Mutations in a nanobody directed at a bacterial DUF559 domain

An arginine on one helix of the target, a bacterial DUF559 domain-containing protein, sits at the centre of the binding site, where side chains from every CDR loop of the starting nanobody converge on it. All structures and outcomes described here come from computation, and none has been tested by experiment.

The target sequence is: MSMERFSREEQNRRARELRRNMTPEERLLWSRLRSNQMGVAFRKQQALGFYFADFVCFEKKLVVELDGSQHAGSEYDAVRDAELRARGFTVLRFWNNEVRENLEGVMERIAEALA

The starting nanobody, 117 residues long, is: QVQLQESGGGLVQAGGSLRLSCAASGSIFSKLDMGWYRQAPGKQRELVAVIVLELTNYADSVKGRFTISRDNAKNTVYLQMDSLRPEDTAVYYCNARYFEDPDEDYWGQGTQVTVSS

The predicted pose of the binder on its target:
Amino acid sequence: MSMERFSREEQNRRARELRRNMTPEERLLWSRLRSNQMGVAFRKQQALGFYFADFVCFEKKLVVELDGSQHAGSEYDAVRDAELRARGFTVLRFWNNEVRENLEGVMERIAEALA
Amino acid sequence: QVQLQESGGGLVQAGGSLRLSCAASGSIFSKLDMGWYRQAPGKQRELVAVIVLELTNYADSVKGRFTISRDNAKNTVYLQMDSLRPEDTAVYYCNARYFEDPDEDYWGQGTQVTVSS
């Protein structure tokens, strides 16, 4: 697979901006993922090649994405998700209202994906 | 630099209630995400409840029995603990994080809760 890459500086700048601008829903989910609380390590706001992920577990190759994170529209999300899946990642996507209204269900789906 | 002080712990019989308080100082309270953690002897510290703005979430083991709330005017977060069980016995810690730096934890000294059968 041949992919164009952002410069190292551009990737770093985008990562810094995203970390500063986590939504309340992203912060709520992070409070449950951080500190190996699910038995594996997650990283937040992680650059993955040309793409950026809200949360990543490298050990299990799991990406978790929340709707409304500030990136381009659904067409770009579909291309990114397909490329991540081609690299062996499982990609779970949740709407912000799912996190607000049913965080327990979100955590159950994440736990199933980590199993 | 955030300073947190817990209060309200103590000894209580199973089925009873306690209300923990955590007063925060040294920060702009509205910029803090707050939570309660607990640690029983020989166990790892675990999340009990978290409050992000008006959003709340609870560990399964306490859902329906514990309620987290905040009073911005008093710079205080509360944990109302009802229907207490012996397995709730632990040191309870207040936690704060700035929403702009969610990896930097601030902790109180902890308050002991002991639930007798």

Residues are numbered sequentially along each chain, not by an antibody scheme. The central arginine is target Arg27. Beside it, target Pro24 and Leu28 form a nonpolar patch, while Arg32, Arg34 and Lys44 add further positive charge. Each mutant is built on and compared with the reference, the best design up to that point, which is initially the starting nanobody.

The first mutant combines Val52Arg in CDR2 with Pro102Tyr and Asp105Gln in CDR3. Val52 rests on target Pro24, Arg27 and Leu28, Pro102 lies against target Met22 and Lys44, and Asp105 forms a salt bridge with target Arg34. Predicted affinity is much lower, and no reliable binding mode emerges. Placing an arginine beside target Arg27 and removing an acid from target Arg34 could both be costly, but their effects cannot be separated from that of the tyrosine.

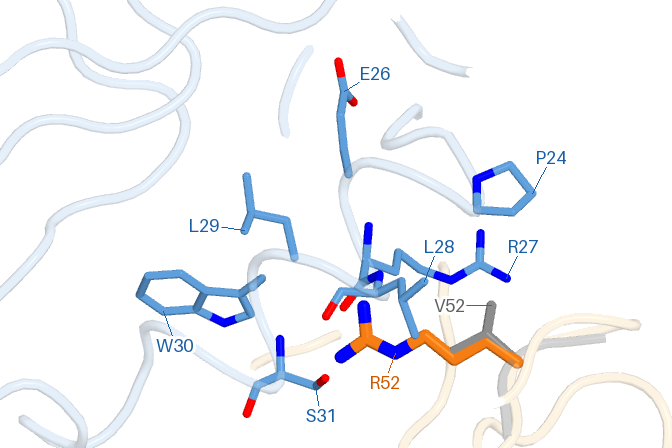
Val52Arg near target Pro24, Arg27 and Leu28, with the mutant laid onto the earlier design's pose, the old side chain in gray, the new one in orange and target residues in blue. Here and below, any dashes link polar atoms that lie close in one sampled model; the text counts only contacts that most of the models share.

Asp103Glu lengthens a CDR3 acid that hydrogen-bonds to target Trp30 and pairs with target Lys44. This mutant is a far poorer predicted binder, with an uncertain position on the target. Since charge is conserved, the extra methylene may be hard to accommodate in the loop as it is arranged here, although no contacts are available to confirm this.

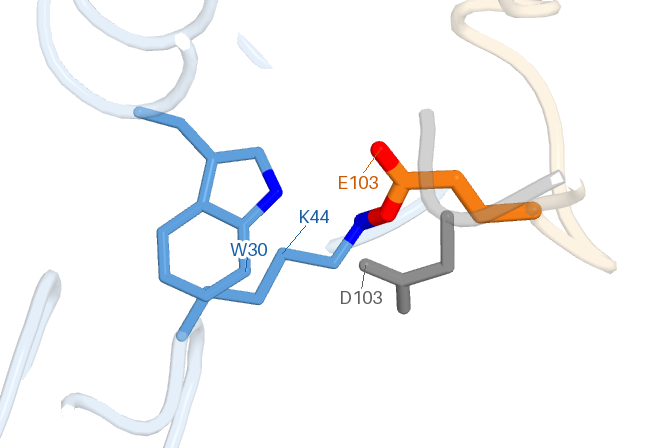
Asp103Glu with target Trp30 and Lys44.

Val52Asp and Phe99Glu replace the valine on the nonpolar patch and a CDR3 ring that lies against target Arg27. Predicted affinity falls sharply, and the complex cannot be modelled with confidence. Acids might seem suited to a basic site, but these displace residues that cover nonpolar surface, including the hydrocarbon stem of an arginine, and burying them is probably expensive.

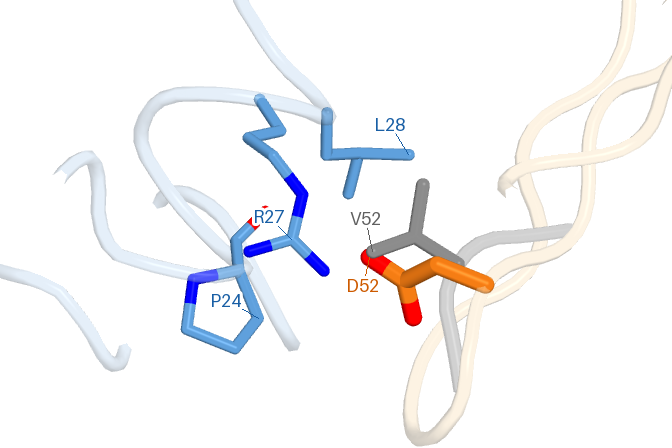
Val52Asp near target Pro24, Arg27 and Leu28, with the mutant laid onto the earlier design's pose.

Arg97Val and Phe99Tyr both alter CDR3, where Arg97 presses against the like-charged target Arg34 and Phe99 contacts target Arg27. The result is a better predicted binder, which becomes the reference. Val97 still touches target Arg34, while Tyr99 contacts target Met22 as well as Arg27 and makes a backbone hydrogen bond with Lys44. Binder Asn95 gains a hydrogen bond to target Arg34, and binder Glu100 reaches target Arg19 and Arg20, though binder Pro102 and Asp103 release Lys44. Relief of charge repulsion and a better-seated loop are plausible causes, but neither mutation can be credited alone.

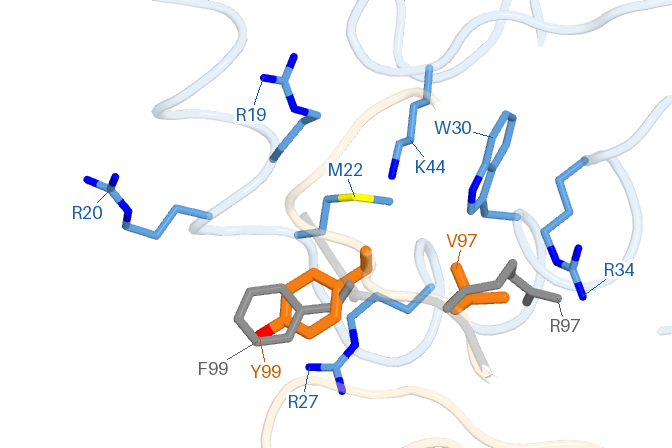
Arg97Val and Phe99Tyr among target Arg19, Met22, Arg27, Trp30, Arg34 and Lys44, with the old binder laid onto the new pose.

Tyr99Asp exchanges the ring that touches target Met22, Arg27 and Lys44 for a short acid. Predicted affinity is lower. Asp99 retains only the contact with target Arg27, and binder Val97, Glu100 and Asp101 each lose an interaction, while binder Pro102 and Asp103 return to target Lys44. The ring therefore seems to help position the surrounding loop.

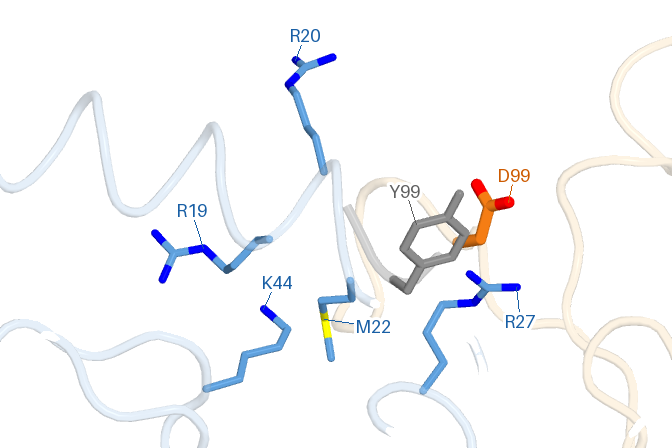
Tyr99Asp with target Arg19, Arg20, Met22, Arg27 and Lys44.

Asp101Tyr puts a bulky ring at a CDR3 position that makes a backbone hydrogen bond with target Lys44. A large drop in predicted affinity follows. Tyr101 finds no lasting partner, and the backbone hydrogen bond between binder Glu100 and target Arg19 disappears. The ring may force an unfavorable loop shape, as the lost bonds need not account for so large an effect.

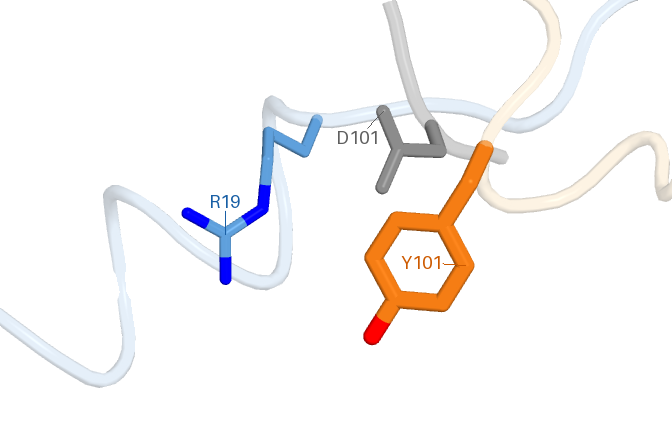
Asp101Tyr near target Arg19.

Leu53Phe and Asn57Gln enlarge two CDR2 residues. Leu53 touches target Pro24, and Asn57 hydrogen-bonds to target Arg32 and lies against target Leu103. The mutant is a much poorer predicted binder and has no dependable pose. Crowding at either position is a possible cause.

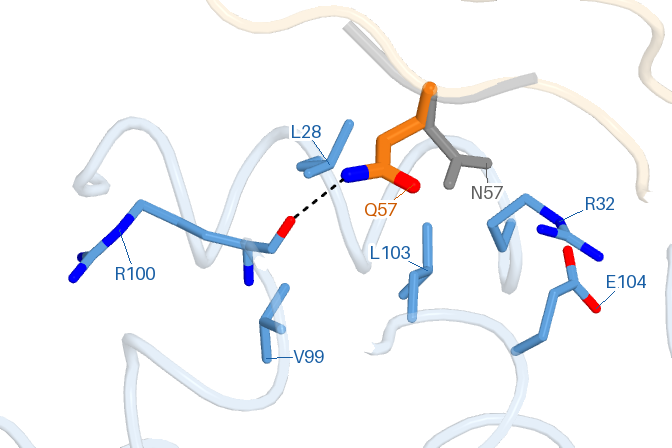
Asn57Gln with target Leu28, Arg32, Leu103 and Glu104.

Leu53Lys and Asn57Ser change the same residues, which face target Pro24 and Arg32 respectively, and come with Asp103Glu, at a position that has no stable contact in the current reference. Predicted affinity is higher, and all three mutations are carried forward. Lys53 still touches target Pro24, presumably through its hydrocarbon stem. Ser57 keeps the hydrogen bond to target Arg32 but no longer reaches target Leu103. Binder Glu103 makes no lasting contact, while binder Glu100 gains a salt bridge with target Arg20. The source of the gain is unresolved, but Asp103Glu, so damaging in the starting design, is evidently tolerated in this setting.

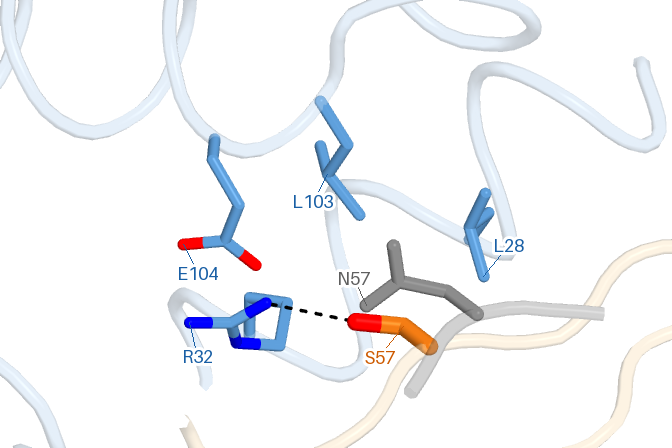
Asn57Ser with target Leu28, Arg32, Leu103 and Glu104.

Tyr58Phe removes the hydroxyl from a CDR2 residue that only grazes target Glu104, and Asn95His replaces a hydrogen-bond partner of target Arg34. Predicted affinity is far lower than that of the reference. Phe58 just brushes target Arg32, and His95 makes only marginal contact with target Arg34. Binder Val97, Tyr99 and Glu100 also lose interactions, although binder Lys63 pairs with target Glu104. A poor fit of histidine beside the arginine could unsettle CDR3, but a contribution from Tyr58Phe cannot be excluded.

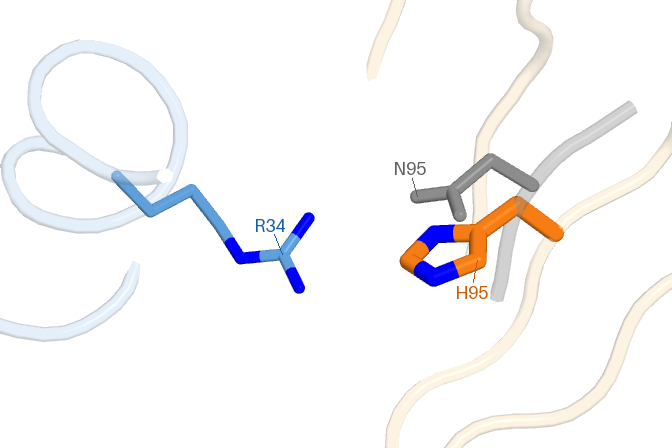
Asn95His with target Arg34.

Leu55Ile changes only the branching of a CDR2 side chain that nestles among target Pro24, Glu25, Leu28 and Arg100. It yields a far poorer predicted binder. Ile55 touches only target Arg100, and in CDR3 binder Tyr99 and Glu100 lose polar links, while Pro102 gains contact with target Lys44. Branching closer to the backbone probably prevents isoleucine from filling the same space, so hydrophobicity alone appears insufficient.

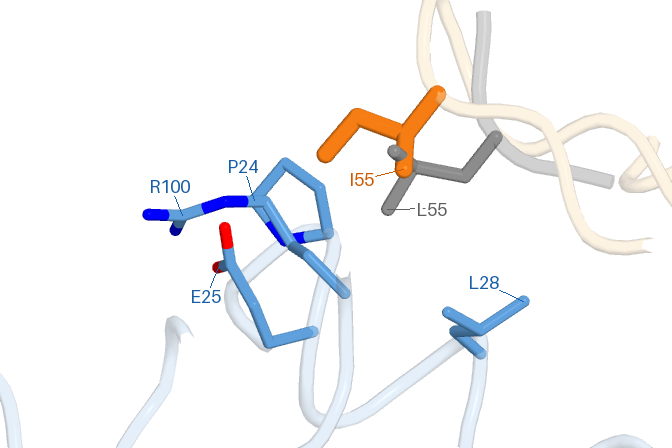
Leu55Ile with target Pro24, Glu25, Leu28 and Arg100.

Asp33Leu, Ser57Glu and Tyr99Phe span all three CDRs. Asp33 forms a salt bridge with target Arg27, Ser57 hydrogen-bonds to target Arg32, and Tyr99 contacts target Arg27 and Lys44. Predicted affinity drops steeply, leaving no well-defined complex. Loss of the counter-charge for the central arginine is a likely contributor, though a long acid at position 57 or the missing hydroxyl at 99 may also matter.

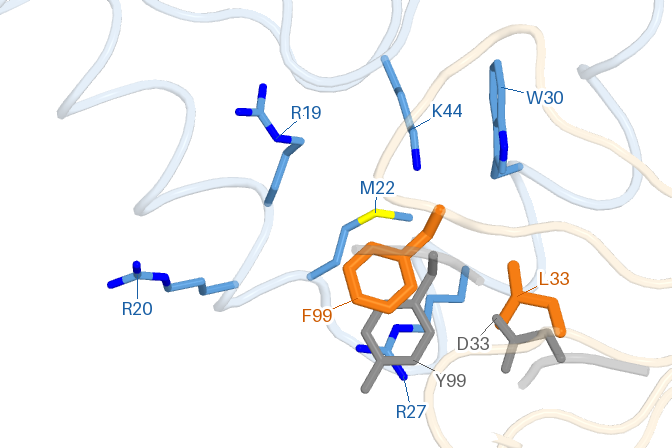
Asp33Leu and Tyr99Phe with target Met22, Arg27, Trp30 and Lys44.

Asn95Glu and Pro102Glu introduce acids where Asn95 hydrogen-bonds to target Arg34 and Pro102 rests on target Arg19. Predicted affinity is essentially unchanged, and the reference is retained. Each glutamate forms a salt bridge with its neighboring arginine, and binder Tyr99 reaches target Trp30. However, binder Val97 leaves target Arg34, and the backbone hydrogen bonds of binder Tyr99 and Glu100 are lost. The gains and losses appear to cancel.

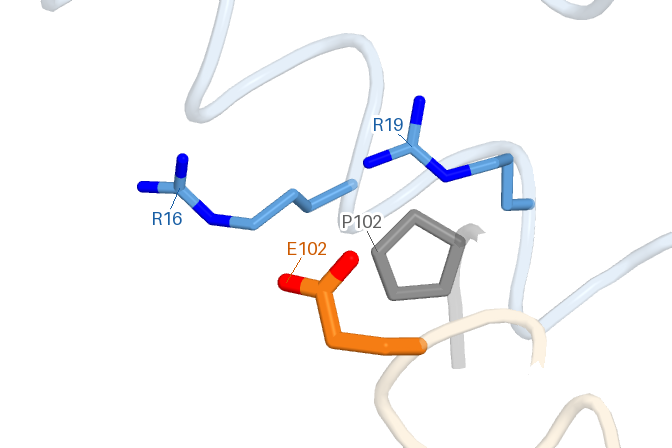
Pro102Glu with target Arg16 and Arg19, with the old binder laid onto the new pose.

Leu55Gln places a polar side chain of similar size at the leucine's position among target Pro24, Glu25, Leu28 and Arg100. The predicted affinity of this mutant is much lower. Gln55 hydrogen-bonds to target Glu25 and still touches target Arg100, but it leaves Pro24 and Leu28, and binder Glu100 loses its salt bridge with target Arg20. As with isoleucine, failure to cover the nonpolar patch is the likely cause, and the new hydrogen bond does not compensate.

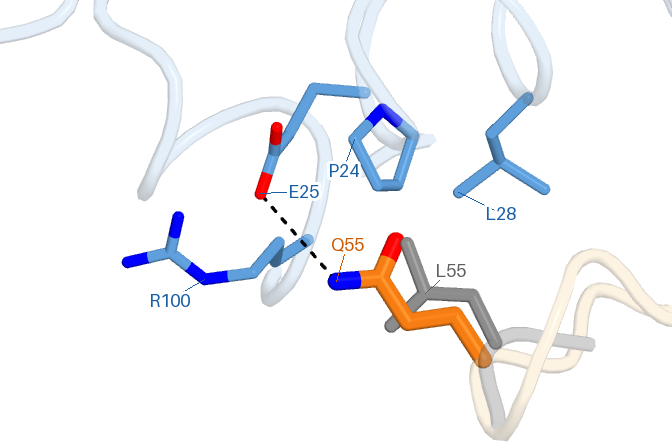
Leu55Gln with target Pro24, Glu25, Leu28 and Arg100.

Ser57Ala, Glu100Asp and Asp105Ser each shorten a polar side chain. Ser57 bonds to target Arg32, binder Glu100 engages target Arg19 and Arg20, and Asp105 pairs with target Arg34. Together they give a much poorer predicted binder whose placement is uncertain. Each could weaken a link to an arginine, and their individual costs are unknown.

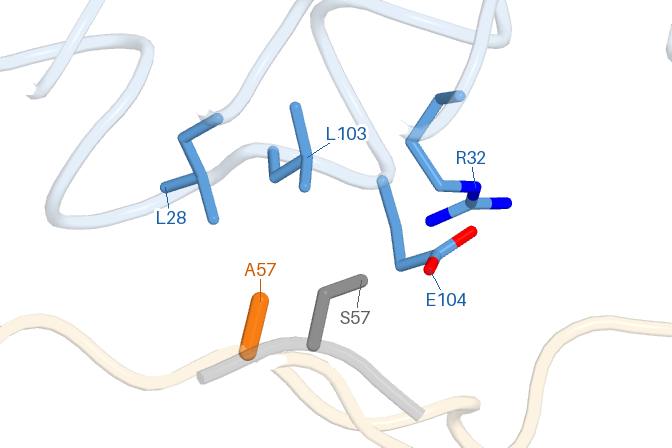
Ser57Ala with target Leu28, Arg32, Leu103 and Glu104.

Asp33Glu extends the acid paired with target Arg27, and Val97Glu adds an acid where valine lies against target Arg34. Predicted affinity is greatly reduced, with no trustworthy pose. Both charges complement the target, so the problem may be an overlong side chain at position 33 or an acid crowded near binder Asp105.

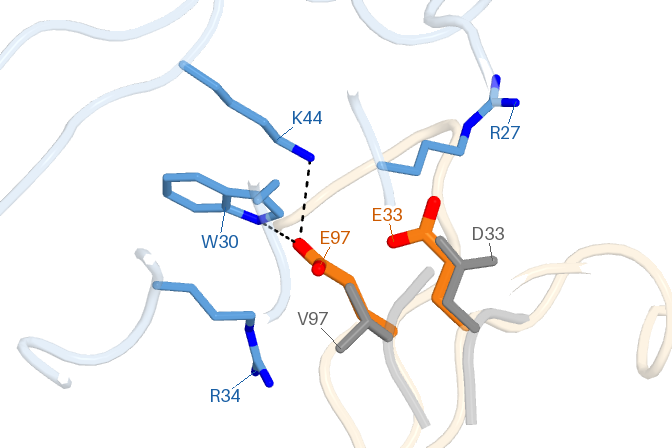
Asp33Glu and Val97Glu with target Arg27, Trp30, Arg34 and Lys44.

Tyr99Asp is next introduced into the current reference, in which the tyrosine contacts target Arg27 and makes a backbone hydrogen bond with target Lys44. Here it produces a far poorer predicted binder. Asp99 keeps only target Arg27, binder Val97 leaves target Arg34, and binder Glu100 loses its polar links to target Arg19 and Arg20. A new salt bridge from binder Glu103 to target Arg19 does not make up for this, which again suggests that the ring supports the loop.

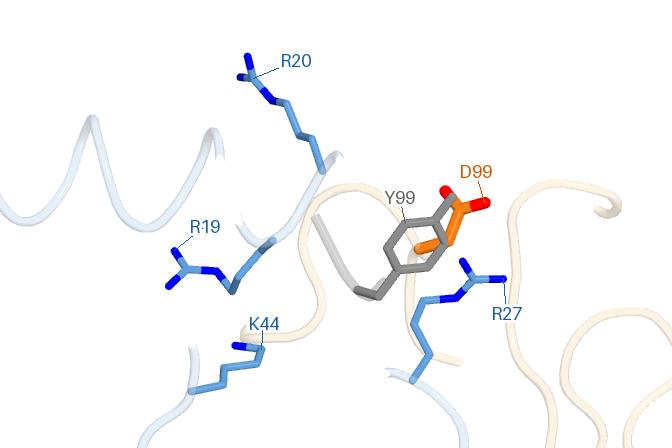
Tyr99Asp with target Arg19, Arg20, Arg27 and Lys44.

Asp101Gly removes the side chain from the CDR3 residue that makes a backbone hydrogen bond with target Lys44. Predicted affinity is higher, and the mutant becomes the reference. Gly101 has no stable target contact, and binder Tyr99 and Glu100 give up their backbone hydrogen bonds. In exchange, binder Tyr99 settles against target Trp30, binder Glu103 hydrogen-bonds to the same tryptophan, and binder Lys63 pairs with target Glu104. Asp101Tyr also broke the backbone bonds at positions 100 and 101, so the difference probably lies in glycine's freedom to let the loop reseat.

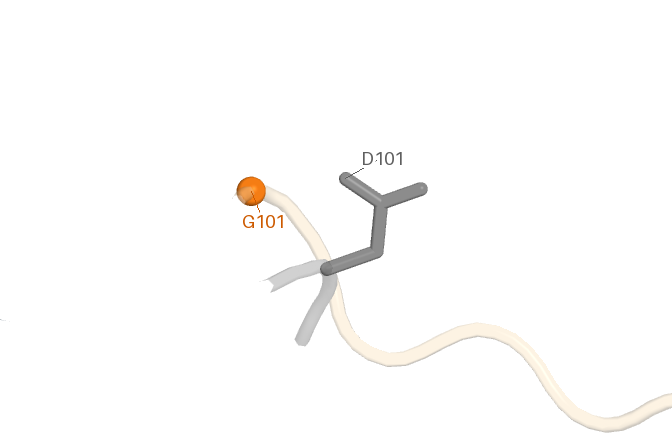
Asp101Gly, with the old binder laid onto the new pose and no target residue close enough to be drawn.

This design is the best overall. It carries Leu53Lys, Asn57Ser, Arg97Val, Phe99Tyr, Asp101Gly and Asp103Glu, has a confidently modelled interface, and is a far better predicted binder than the starting nanobody.

Its sequence is: QVQLQESGGGLVQAGGSLRLSCAASGSIFSKLDMGWYRQAPGKQRELVAVIVKELTSYADSVKGRFTISRDNAKNTVYLQMDSLRPEDTAVYYCNAVYYEGPEEDYWGQGTQVTVSS

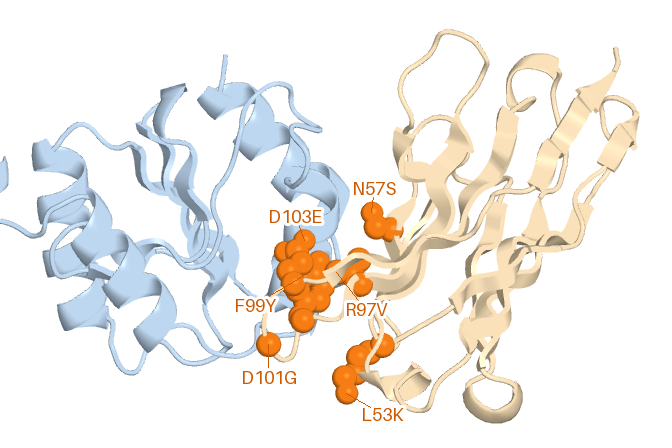
The final complex, with the target in pale blue, the binder in pale orange and side chains that differ from the start as orange spheres.

For this target, the predictions favor a binder that covers the nonpolar patch closely and meets the surrounding basic residues with well-placed polar groups. Binder Val52 and Leu55 cover target Pro24 and Leu28, with leucine strongly preferred over isoleucine or glutamine at 55. An aromatic residue at binder position 99 lies across target Met22, Arg27 and Trp30, while Asp33 supplies the counter-charge to Arg27 and the small, polar Ser57 bonds to target Arg32. Target Arg34 is met by binder Tyr37, Asn95, Glu103 and Asp105, with Glu103 also engaging target Trp30 and Lys44. A small neutral residue at binder position 97 and glycine at 101 suit this arrangement, although only the glycine was tested alone. The predictions weigh against bulk at 101, an acid at 99 and, less certainly, charge at 52 or any change at 33. They give no support to adding acids simply because the site is basic, particularly where doing so sacrifices close nonpolar contact.